# Interface substitutions in a minibinder against an archaeal MPN domain-containing protein

Target sequence: MRARIYPLALGKIVKHSLTNPSREVAGLLIGQVNGQVLEIWDAVTGEQHGTTAFVHLDEAVMAEVADELLRSGSGLYIVGWYHSHPGFDVFLSPTDVETQRRYQMMFPKAVALVIDPVEYSRTRKISSLRFKIFRINKQGRVVAVPTSIGVHRNKLIESTIKALETLDIRHIIDVDSNAAQKRVLEGMGIIKRRGGGEEQQEAPEGMTGNQTRSIYGARLFERAKKILRNPKKQ

Starting binder sequence: MSKDEKELIEIFEDLVALDESDVISLQMMKKSGKYDVSDKLINEKISVFEGNISLIEQHIARYNDDEMKELLKKAKEALKKLEALL

The two are predicted to dock like this:
Amino acid sequence: MRARIYPLALGKIVKHSLTNPSREVAGLLIGQVNGQVLEIWDAVTGEQHGTTAFVHLDEAVMAEVADELLRSGSGLYIVGWYHSHPGFDVFLSPTDVETQRRYQMMFPKAVALVIDPVEYSRTRKISSLRFKIFRINKQGRVVAVPTSIGVHRNKLIESTIKALETLDIRHIIDVDSNAAQKRVLEGMGIIKRRGGGEEQQEAPEGMTGNQTRSIYGARLFERAKKILRNPKKQ
Amino acid sequence: MSKDEKELIEIFEDLVALDESDVISLQMMKKSGKYDVSDKLINEKISVFEGNISLIEQHIARYNDDEMKELLKKAKEALKKLEALL
């Protein structure tokens, strides 16, 4: 399994980790599994409780995020969690391992992102940004997940971080992640804004209604039905 | 293994992952007590999970695919967890 993190998610994580560089912060990773790739589209957070040695997201934040994701019909879901190790480097502590086991019991493909923002905060160079994605394998060992950045440029990541420095990450961010991702990408000039164009008019009704399948889930289901109805000749 | 058979396996893995995620989300919402988890919503999701199970069963019957039997077990376990929320 590989991970792909998109700039919006990484930028939010970086911004959050810098809001209080002397203590740990935590949040949720929002995304989907697409074949052998775990995609991280967004990151969200909320009320936190913690000490100098431990941070814990409020359970109400997880429930609020789950409700928003279900109502959005986006096909995105909680794929893991993140937390910061300000000045401690990137690893899973024994407490982090227990937390990751709980996530993997609920979602076996769940991951932990650990970030140490301190060198980046000093240098403001993307090469100084330290983060890794971990999971626990079947043998109970912590393993690093091979990670790539979506839309492919360090310059893009830096621009996203700078844009998000003007936002208050402490609010529950709009968890319709496709819309939020699009707004950030349009603001950064990565994709062009489309006014009342055909592409917006082609948005499926399933995104706006009490649709039981996401757009992605509906495509997969219909594709499977088509293959099973039309077996290969020969 | 045929190209169609490989594509179906990947599709069903993703559909079951979506179903397992929906169960986790609904369980958290219900545990919190702050969000409306109606029987109507749960029954609509039951229909989705049952549809996925039906296609996986058709795949197993067509291709005699013993490896997909473990995925079918996961899909049925997710359905049982969903039904327990009623």

The target was an archaeal MPN domain-containing protein, or possibly one domain of it. Both interface helices of the 86-residue binder lay against a target helix spanning Tyr216 to Leu228. Binder helix 1 continued past the target's Tyr77 loop toward a second surface, around target Ala66, Leu70 and Met106.

All structures and effects on binding were computational predictions, and none was measured. Each variant was made by substituting binder residues in the running best, initially the starting design.

## Along the target's Tyr216–Leu228 helix

The p.Glu7Ser, p.Asp22Pro variant was expected to bind more weakly than the running best. Binder Glu7 had formed a salt bridge with target Arg223 and rested against Ile227, while binder Asp22 only grazed target Leu70. The variant could not be placed reliably. Either the lost charge pair or a proline within helix 1 may have been responsible.

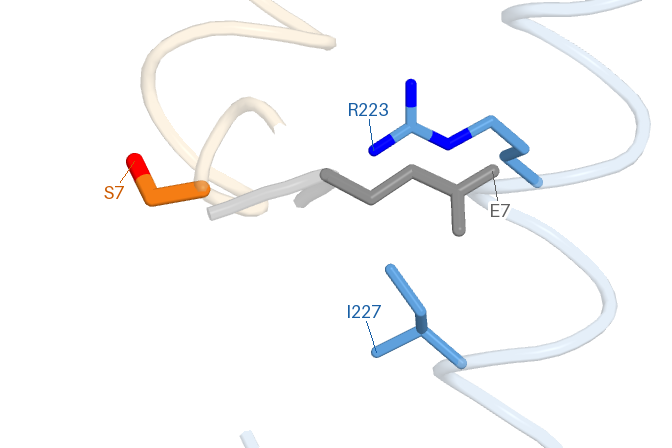
Close-up of p.Glu7Ser, with the old side chain gray, the new one orange, and target Arg223 and Ile227 blue. These views use one predicted model apiece and draw its polar contacts as dashes; the text follows the consensus of the predictions, so the two can differ.

Next to the running best, the p.Leu15Trp, p.Leu55Ile variant was predicted to bind worse. Binder Leu15 had met target Gly217 and Leu220, and binder Leu55 had met target Phe221, Lys225 and Leu228. No dependable complex emerged. Tryptophan adds bulk and isoleucine branches near the backbone, but their effects were not separated.

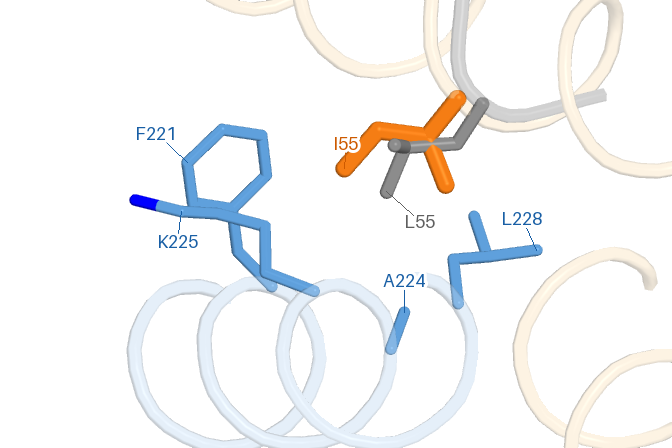
The p.Leu55Ile substitution beside target Phe221, Ala224, Lys225 and Leu228.

With p.Glu7Met and p.Leu8Pro in place, the binder was predicted to hold the target more loosely. Binder Leu8 had nestled against target Ala224, Ile227 and Leu228, beside the Glu7 salt bridge. The new contacts were uncertain, although methionine cannot preserve that bridge and proline could have distorted the helix.

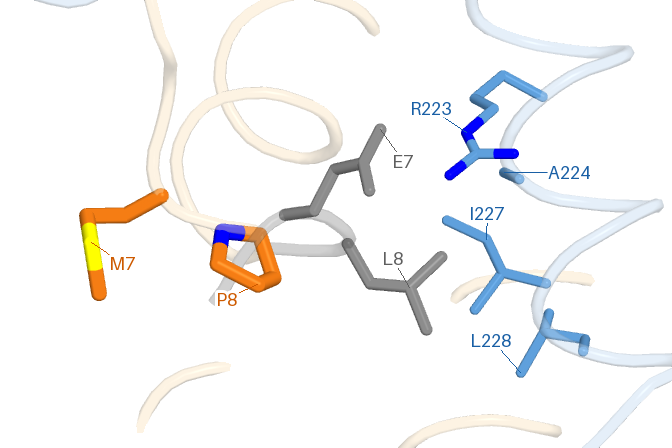
The p.Glu7Met, p.Leu8Pro variant laid onto the earlier pose, with target Arg223, Ala224, Ile227 and Leu228.

Pairing p.Leu55Tyr with p.Arg62Leu amounted to a downgrade in predicted binding. Binder Arg62 had hydrogen-bonded to the backbone of target Leu228 and leaned on Pro231, near the patch covered by binder Leu55. The variant had no well-defined position, possibly because a leucine side chain could not make that bond or because tyrosine fitted the patch poorly.

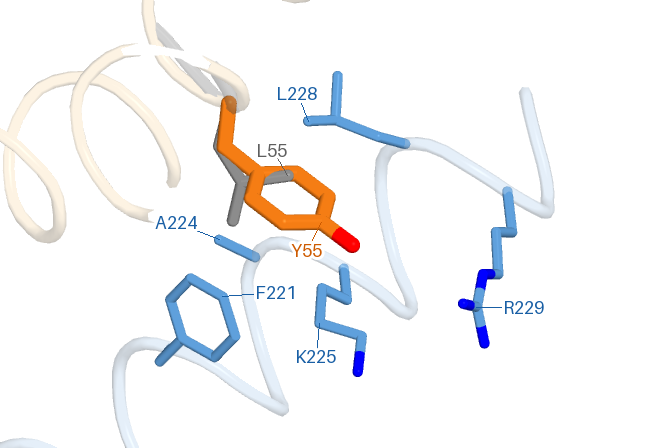
The p.Leu55Tyr substitution laid onto the earlier pose, near target Phe221, Lys225, Leu228 and Arg229.

The p.Asp14Tyr variant was expected to bind far more tightly, and it became the running best. Binder Asp14 had hydrogen-bonded to target Tyr216 and touched Leu220, whereas Tyr14 kept only the Leu220 contact. The binder also shifted: its Leu15 moved from target Leu220 to Phe221, its Ser21 reached target Gly75, and its Asp22 settled against target Leu70. An aromatic ring plausibly suited the nonpolar Leu220 better than a carboxylate did, though the repositioning may also have contributed.

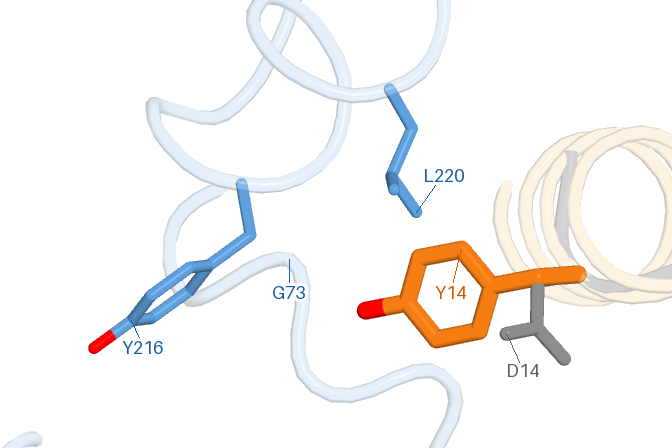
The p.Asp14Tyr substitution near target Gly73, Tyr216 and Leu220, with the old binder laid onto the new pose.

## The Tyr77 loop and the flanking target helices

Against this Tyr14 design, the p.Ser21Phe variant was predicted to bind far worse. Binder Ser21 had sat against target Gly75 and Tyr77, and its replacement left no reliable complex. With the neighboring binder residues unchanged, the large ring was probably hard to accommodate beside the loop.

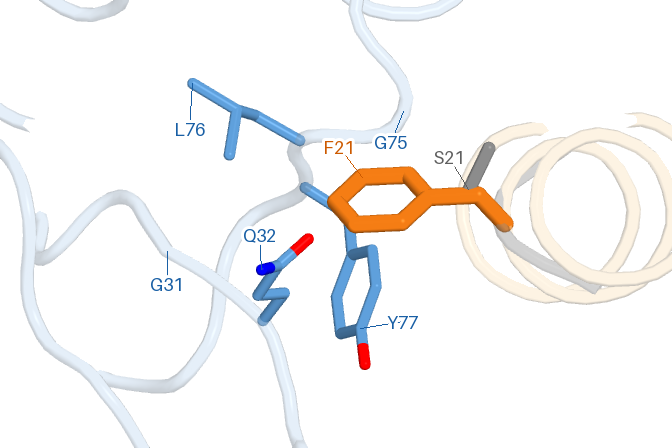
The p.Ser21Phe variant laid onto the earlier pose, near target Gly75, Leu76 and Tyr77.

Once p.Leu8Gly was introduced, modelled binding became far looser. Glycine removed the side chain that had covered target Ala224, Ile227 and Leu228, and the binder's placement became uncertain. Lost hydrophobic packing and a more flexible helix were both plausible causes.

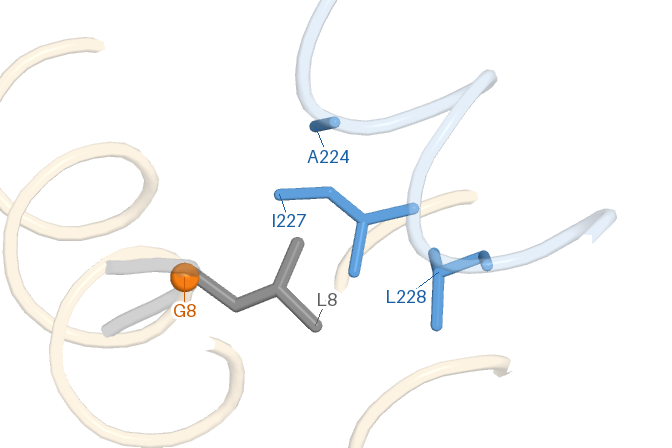
The p.Leu8Gly variant laid onto the earlier pose, facing target Ala224, Ile227 and Leu228.

Together, p.Leu8Phe and p.Lys31Gly were a large downgrade to computed binding. Binder Phe8 retained leucine's partners, but Gly31 gave up lysine's contact with target Met106. Elsewhere, binder Asp4 gained a salt bridge to target Arg223, while binder Ser21, Ile24 and Met28 lost target Gly75, Tyr77 and Ile78, respectively. Those losses may have outweighed the gains, but neither substitution could be singled out.

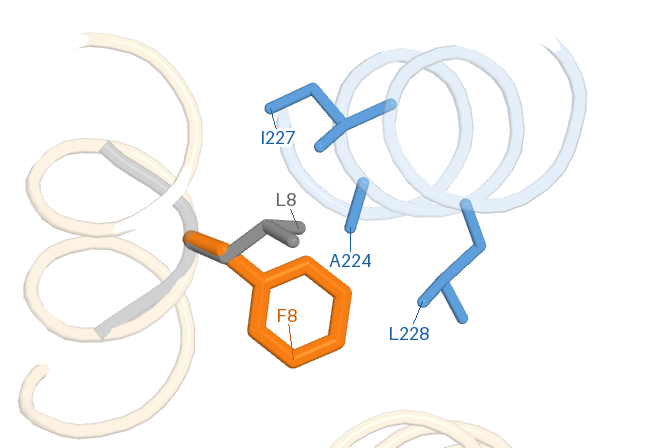
The p.Leu8Phe substitution near target Ala224, Ile227 and Leu228, with the old binder laid onto the new pose.

The p.Leu55Gly variant was expected to bind about as tightly as the running best and was not retained. Binder Leu55 had spanned target Phe221, Ala224, Lys225 and Leu228, whereas glycine scarcely reached Leu228. Compensation may have come from binder Phe12 and Gln58, which now met target Leu228, and binder Arg62, which hydrogen-bonded to the backbone of target Ile227.

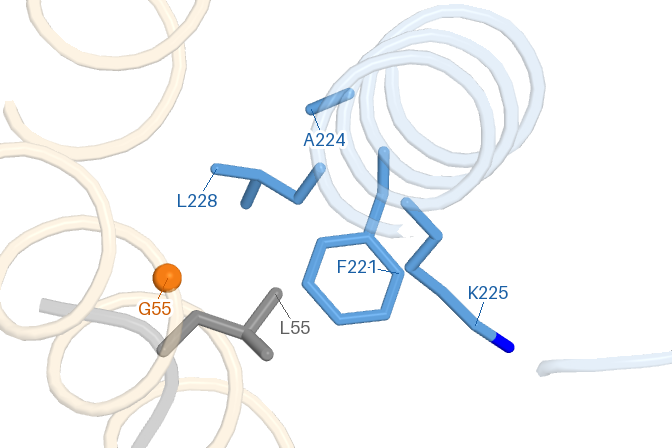
The p.Leu55Gly substitution opposite target Phe221, Ala224, Lys225 and Leu228.

Relative to the running best, the p.Asp22Leu variant was predicted to bind far worse. Binder Asp22 had rested on target Leu70, seemingly a suitable partner for leucine, yet the variant had no trustworthy placement. The contacts did not explain this result.

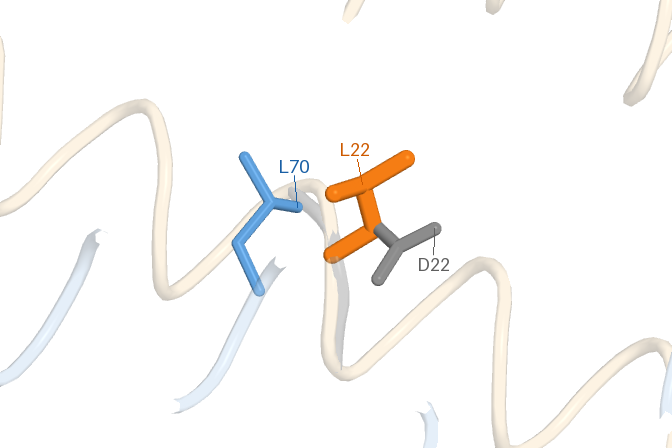
The p.Asp22Leu variant laid onto the earlier pose, beside target Leu70.

## The binder's connecting loop

With p.Tyr35Gly and p.Asp36Lys in place, the binder was predicted to bind more tightly, and both joined Tyr14 in the running best. Binder Tyr35 had lain against target Ala63, Glu64 and Asp67, hydrogen-bonding to the last. Gly35 only brushed target Ala63, and binder position 36 made no persistent contact before or after. Greater loop freedom or a more favorable charge near this acidic surface might have helped, but the contacts alone offered no explanation.

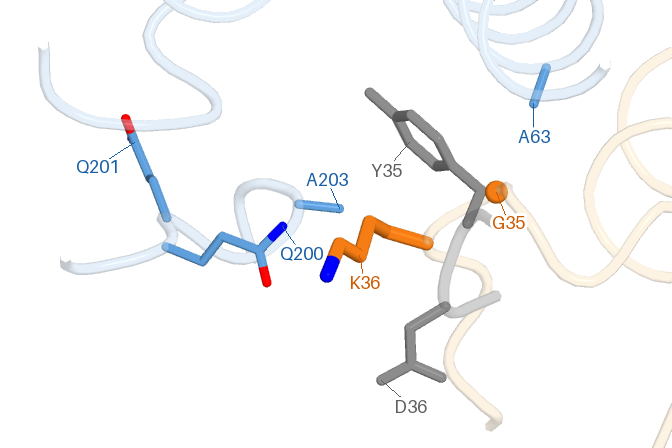
The p.Tyr35Gly and p.Asp36Lys substitutions with target Ala63, Gln200, Gln201 and Ala203, the old binder laid onto the new pose.

## The target-facing side of binder helix 1

In this new background, p.Ser21Phe was a large downgrade to predicted binding. Binder Ser21 had still adjoined target Gly75 and Tyr77, and phenylalanine again left the complex poorly defined. The altered connecting loop evidently did not help accommodate the ring.

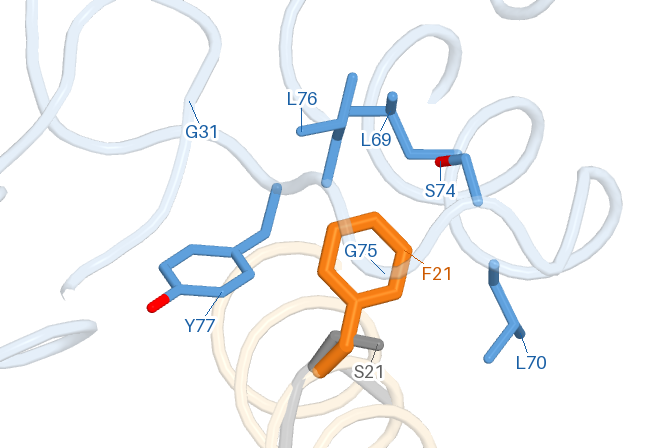
The p.Ser21Phe variant laid onto the earlier pose, near target Leu69, Leu70, Gly75 and Tyr77.

The p.Ser21Phe, p.Ser32Tyr variant was expected to bind far more weakly than the running best. Binder Ser32 had made only glancing contact with target Glu59, Met62, Ala63, Arg102 and Met106. Enlarging both serines gave no credible arrangement, and because Phe21 alone had done the same, tyrosine's effect remained unclear.

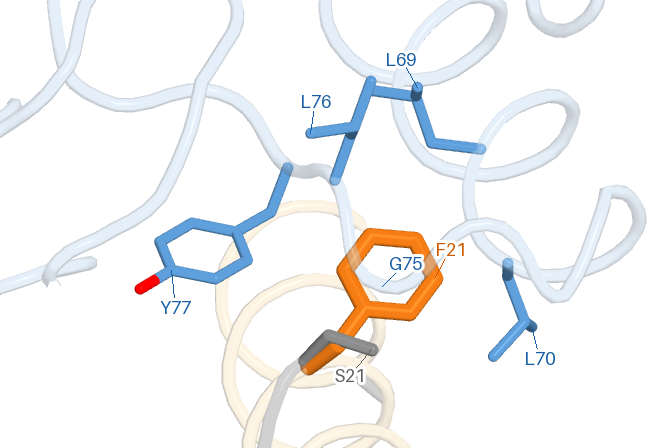
The p.Ser21Phe substitution laid onto the earlier pose, with target Leu69, Leu70, Gly75, Leu76 and Tyr77.

Next to the running best, the p.Asp4Met variant was computed to bind far worse. Binder Met4 preserved aspartate's contact with target Ile227 and added Gln234, so the contacts did not account for the decline. One possibility was that aspartate's negative charge stabilized the start of helix 1.

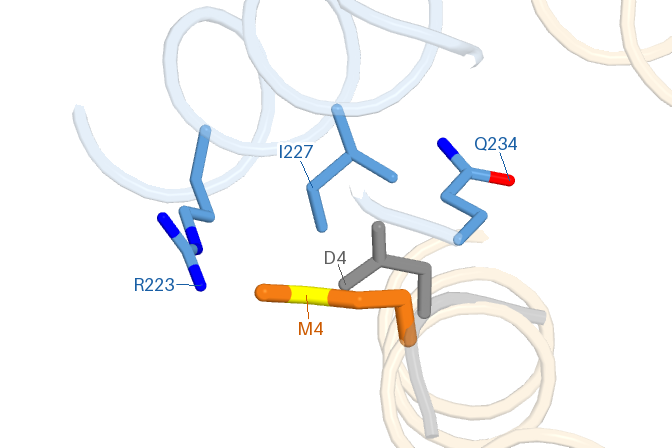
The p.Asp4Met substitution near target Arg223, Ile227 and Gln234, with the old binder laid onto the new pose.

Once p.Leu18Gln was introduced, predicted binding remained about as before, and the running best was unchanged. Binder Leu18 had skimmed target Gly73, Ser74, Gly75 and Gly217, whereas glutamine hydrogen-bonded to the Gly75 backbone. Binder Tyr14 gained a hydrogen bond to target Gln32, and binder Ile24 exchanged target Tyr77 for Met106. Lost packing of binder Ser21 and Met28 against target Gly75 and Ile78 may have offset the gains.

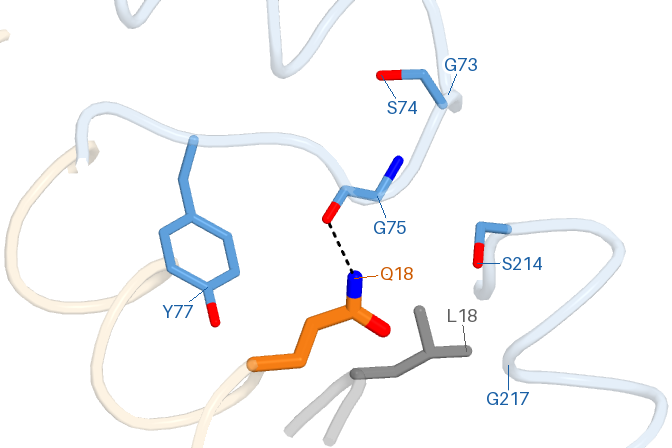
The p.Leu18Gln substitution among target Gly73, Ser74, Gly75, Tyr77 and Gly217.

Combining p.Leu18Gln with p.Ser21Phe was roughly neutral for modelled binding, and the pair was not carried forward. Binder Gln18 again bonded to the target Gly75 backbone, while binder Phe21 lay against target Val33, Tyr77 and Val79. Binder Asp22 left target Leu70 to hydrogen-bond with Tyr77. Since Phe21 alone had fared far worse in the same background, Gln18 appeared to make the ring tolerable, perhaps by changing how the helix met the loop.

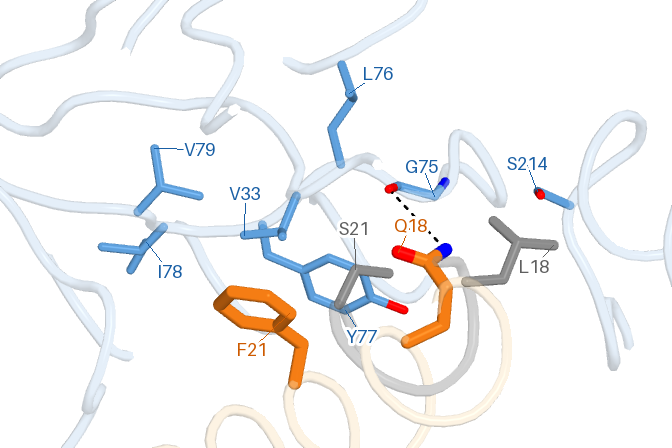
The p.Leu18Gln and p.Ser21Phe substitutions beside target Val33, Gly75, Tyr77 and Val79.

The p.Tyr14Met variant was expected to bind about as tightly as the running best, which therefore kept tyrosine. Binder Tyr14 had by then contacted target Tyr216 and Leu220. Methionine met only Leu220, and binder Leu15 returned from target Phe221 to Leu220. This suggested that nonpolar bulk mattered more here than aromaticity.

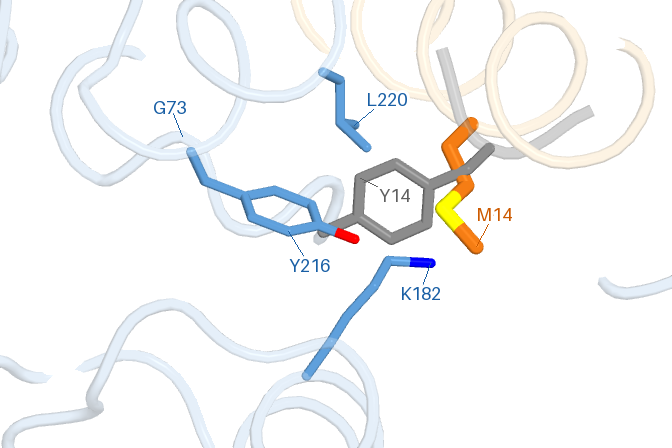
The p.Tyr14Met substitution with target Gly73, Lys182, Tyr216 and Leu220.

## The interface as a whole

The best design overall carried p.Asp14Tyr, p.Tyr35Gly and p.Asp36Lys. Its interface was confidently modelled, and it was predicted to bind far better than the starting design.

Final binder sequence: MSKDEKELIEIFEYLVALDESDVISLQMMKKSGKGKVSDKLINEKISVFEGNISLIEQHIARYNDDEMKELLKKAKEALKKLEALL

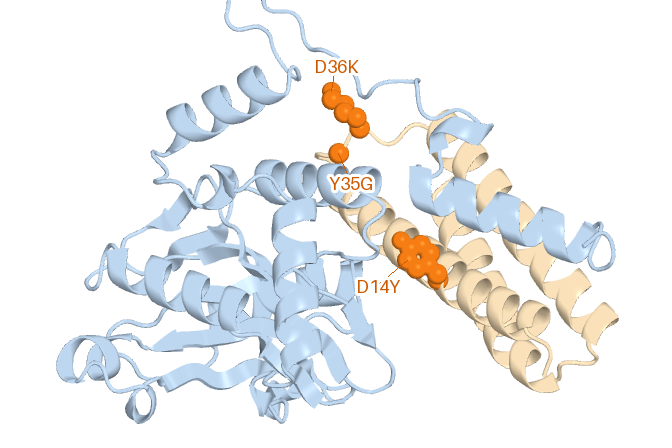
The final complex, with the target pale blue, the binder pale orange, and side chains that differ from the start as orange spheres.

The predictions favored a hydrophobic stripe of binder Leu8, Ile11, Phe12 and Leu15 along the target's Tyr216–Leu228 helix, with tyrosine or methionine rather than aspartate at position 14, over target Leu220. Polar contacts bordered the stripe, though none was tested alone: binder Glu7 paired with target Arg223, binder Asn52 bonded to target Arg213, and binder Arg62 to the backbone of target Ile227 and Leu228. Binder Ile24, Leu26, Met28 and Met29 extended the nonpolar packing toward target Phe107, Leu70 and Ala66. Binder Leu55 appeared dispensable despite its broad contact.

Elsewhere in the binder, the predictions favored Gly35 and Lys36 as a pair, aspartate over the hydrophobic replacements tried at positions 4 and 22, and a small serine at position 21, where phenylalanine was tolerated only alongside Gln18. They argued against glycine at position 8 and, less directly, against proline within helix 1.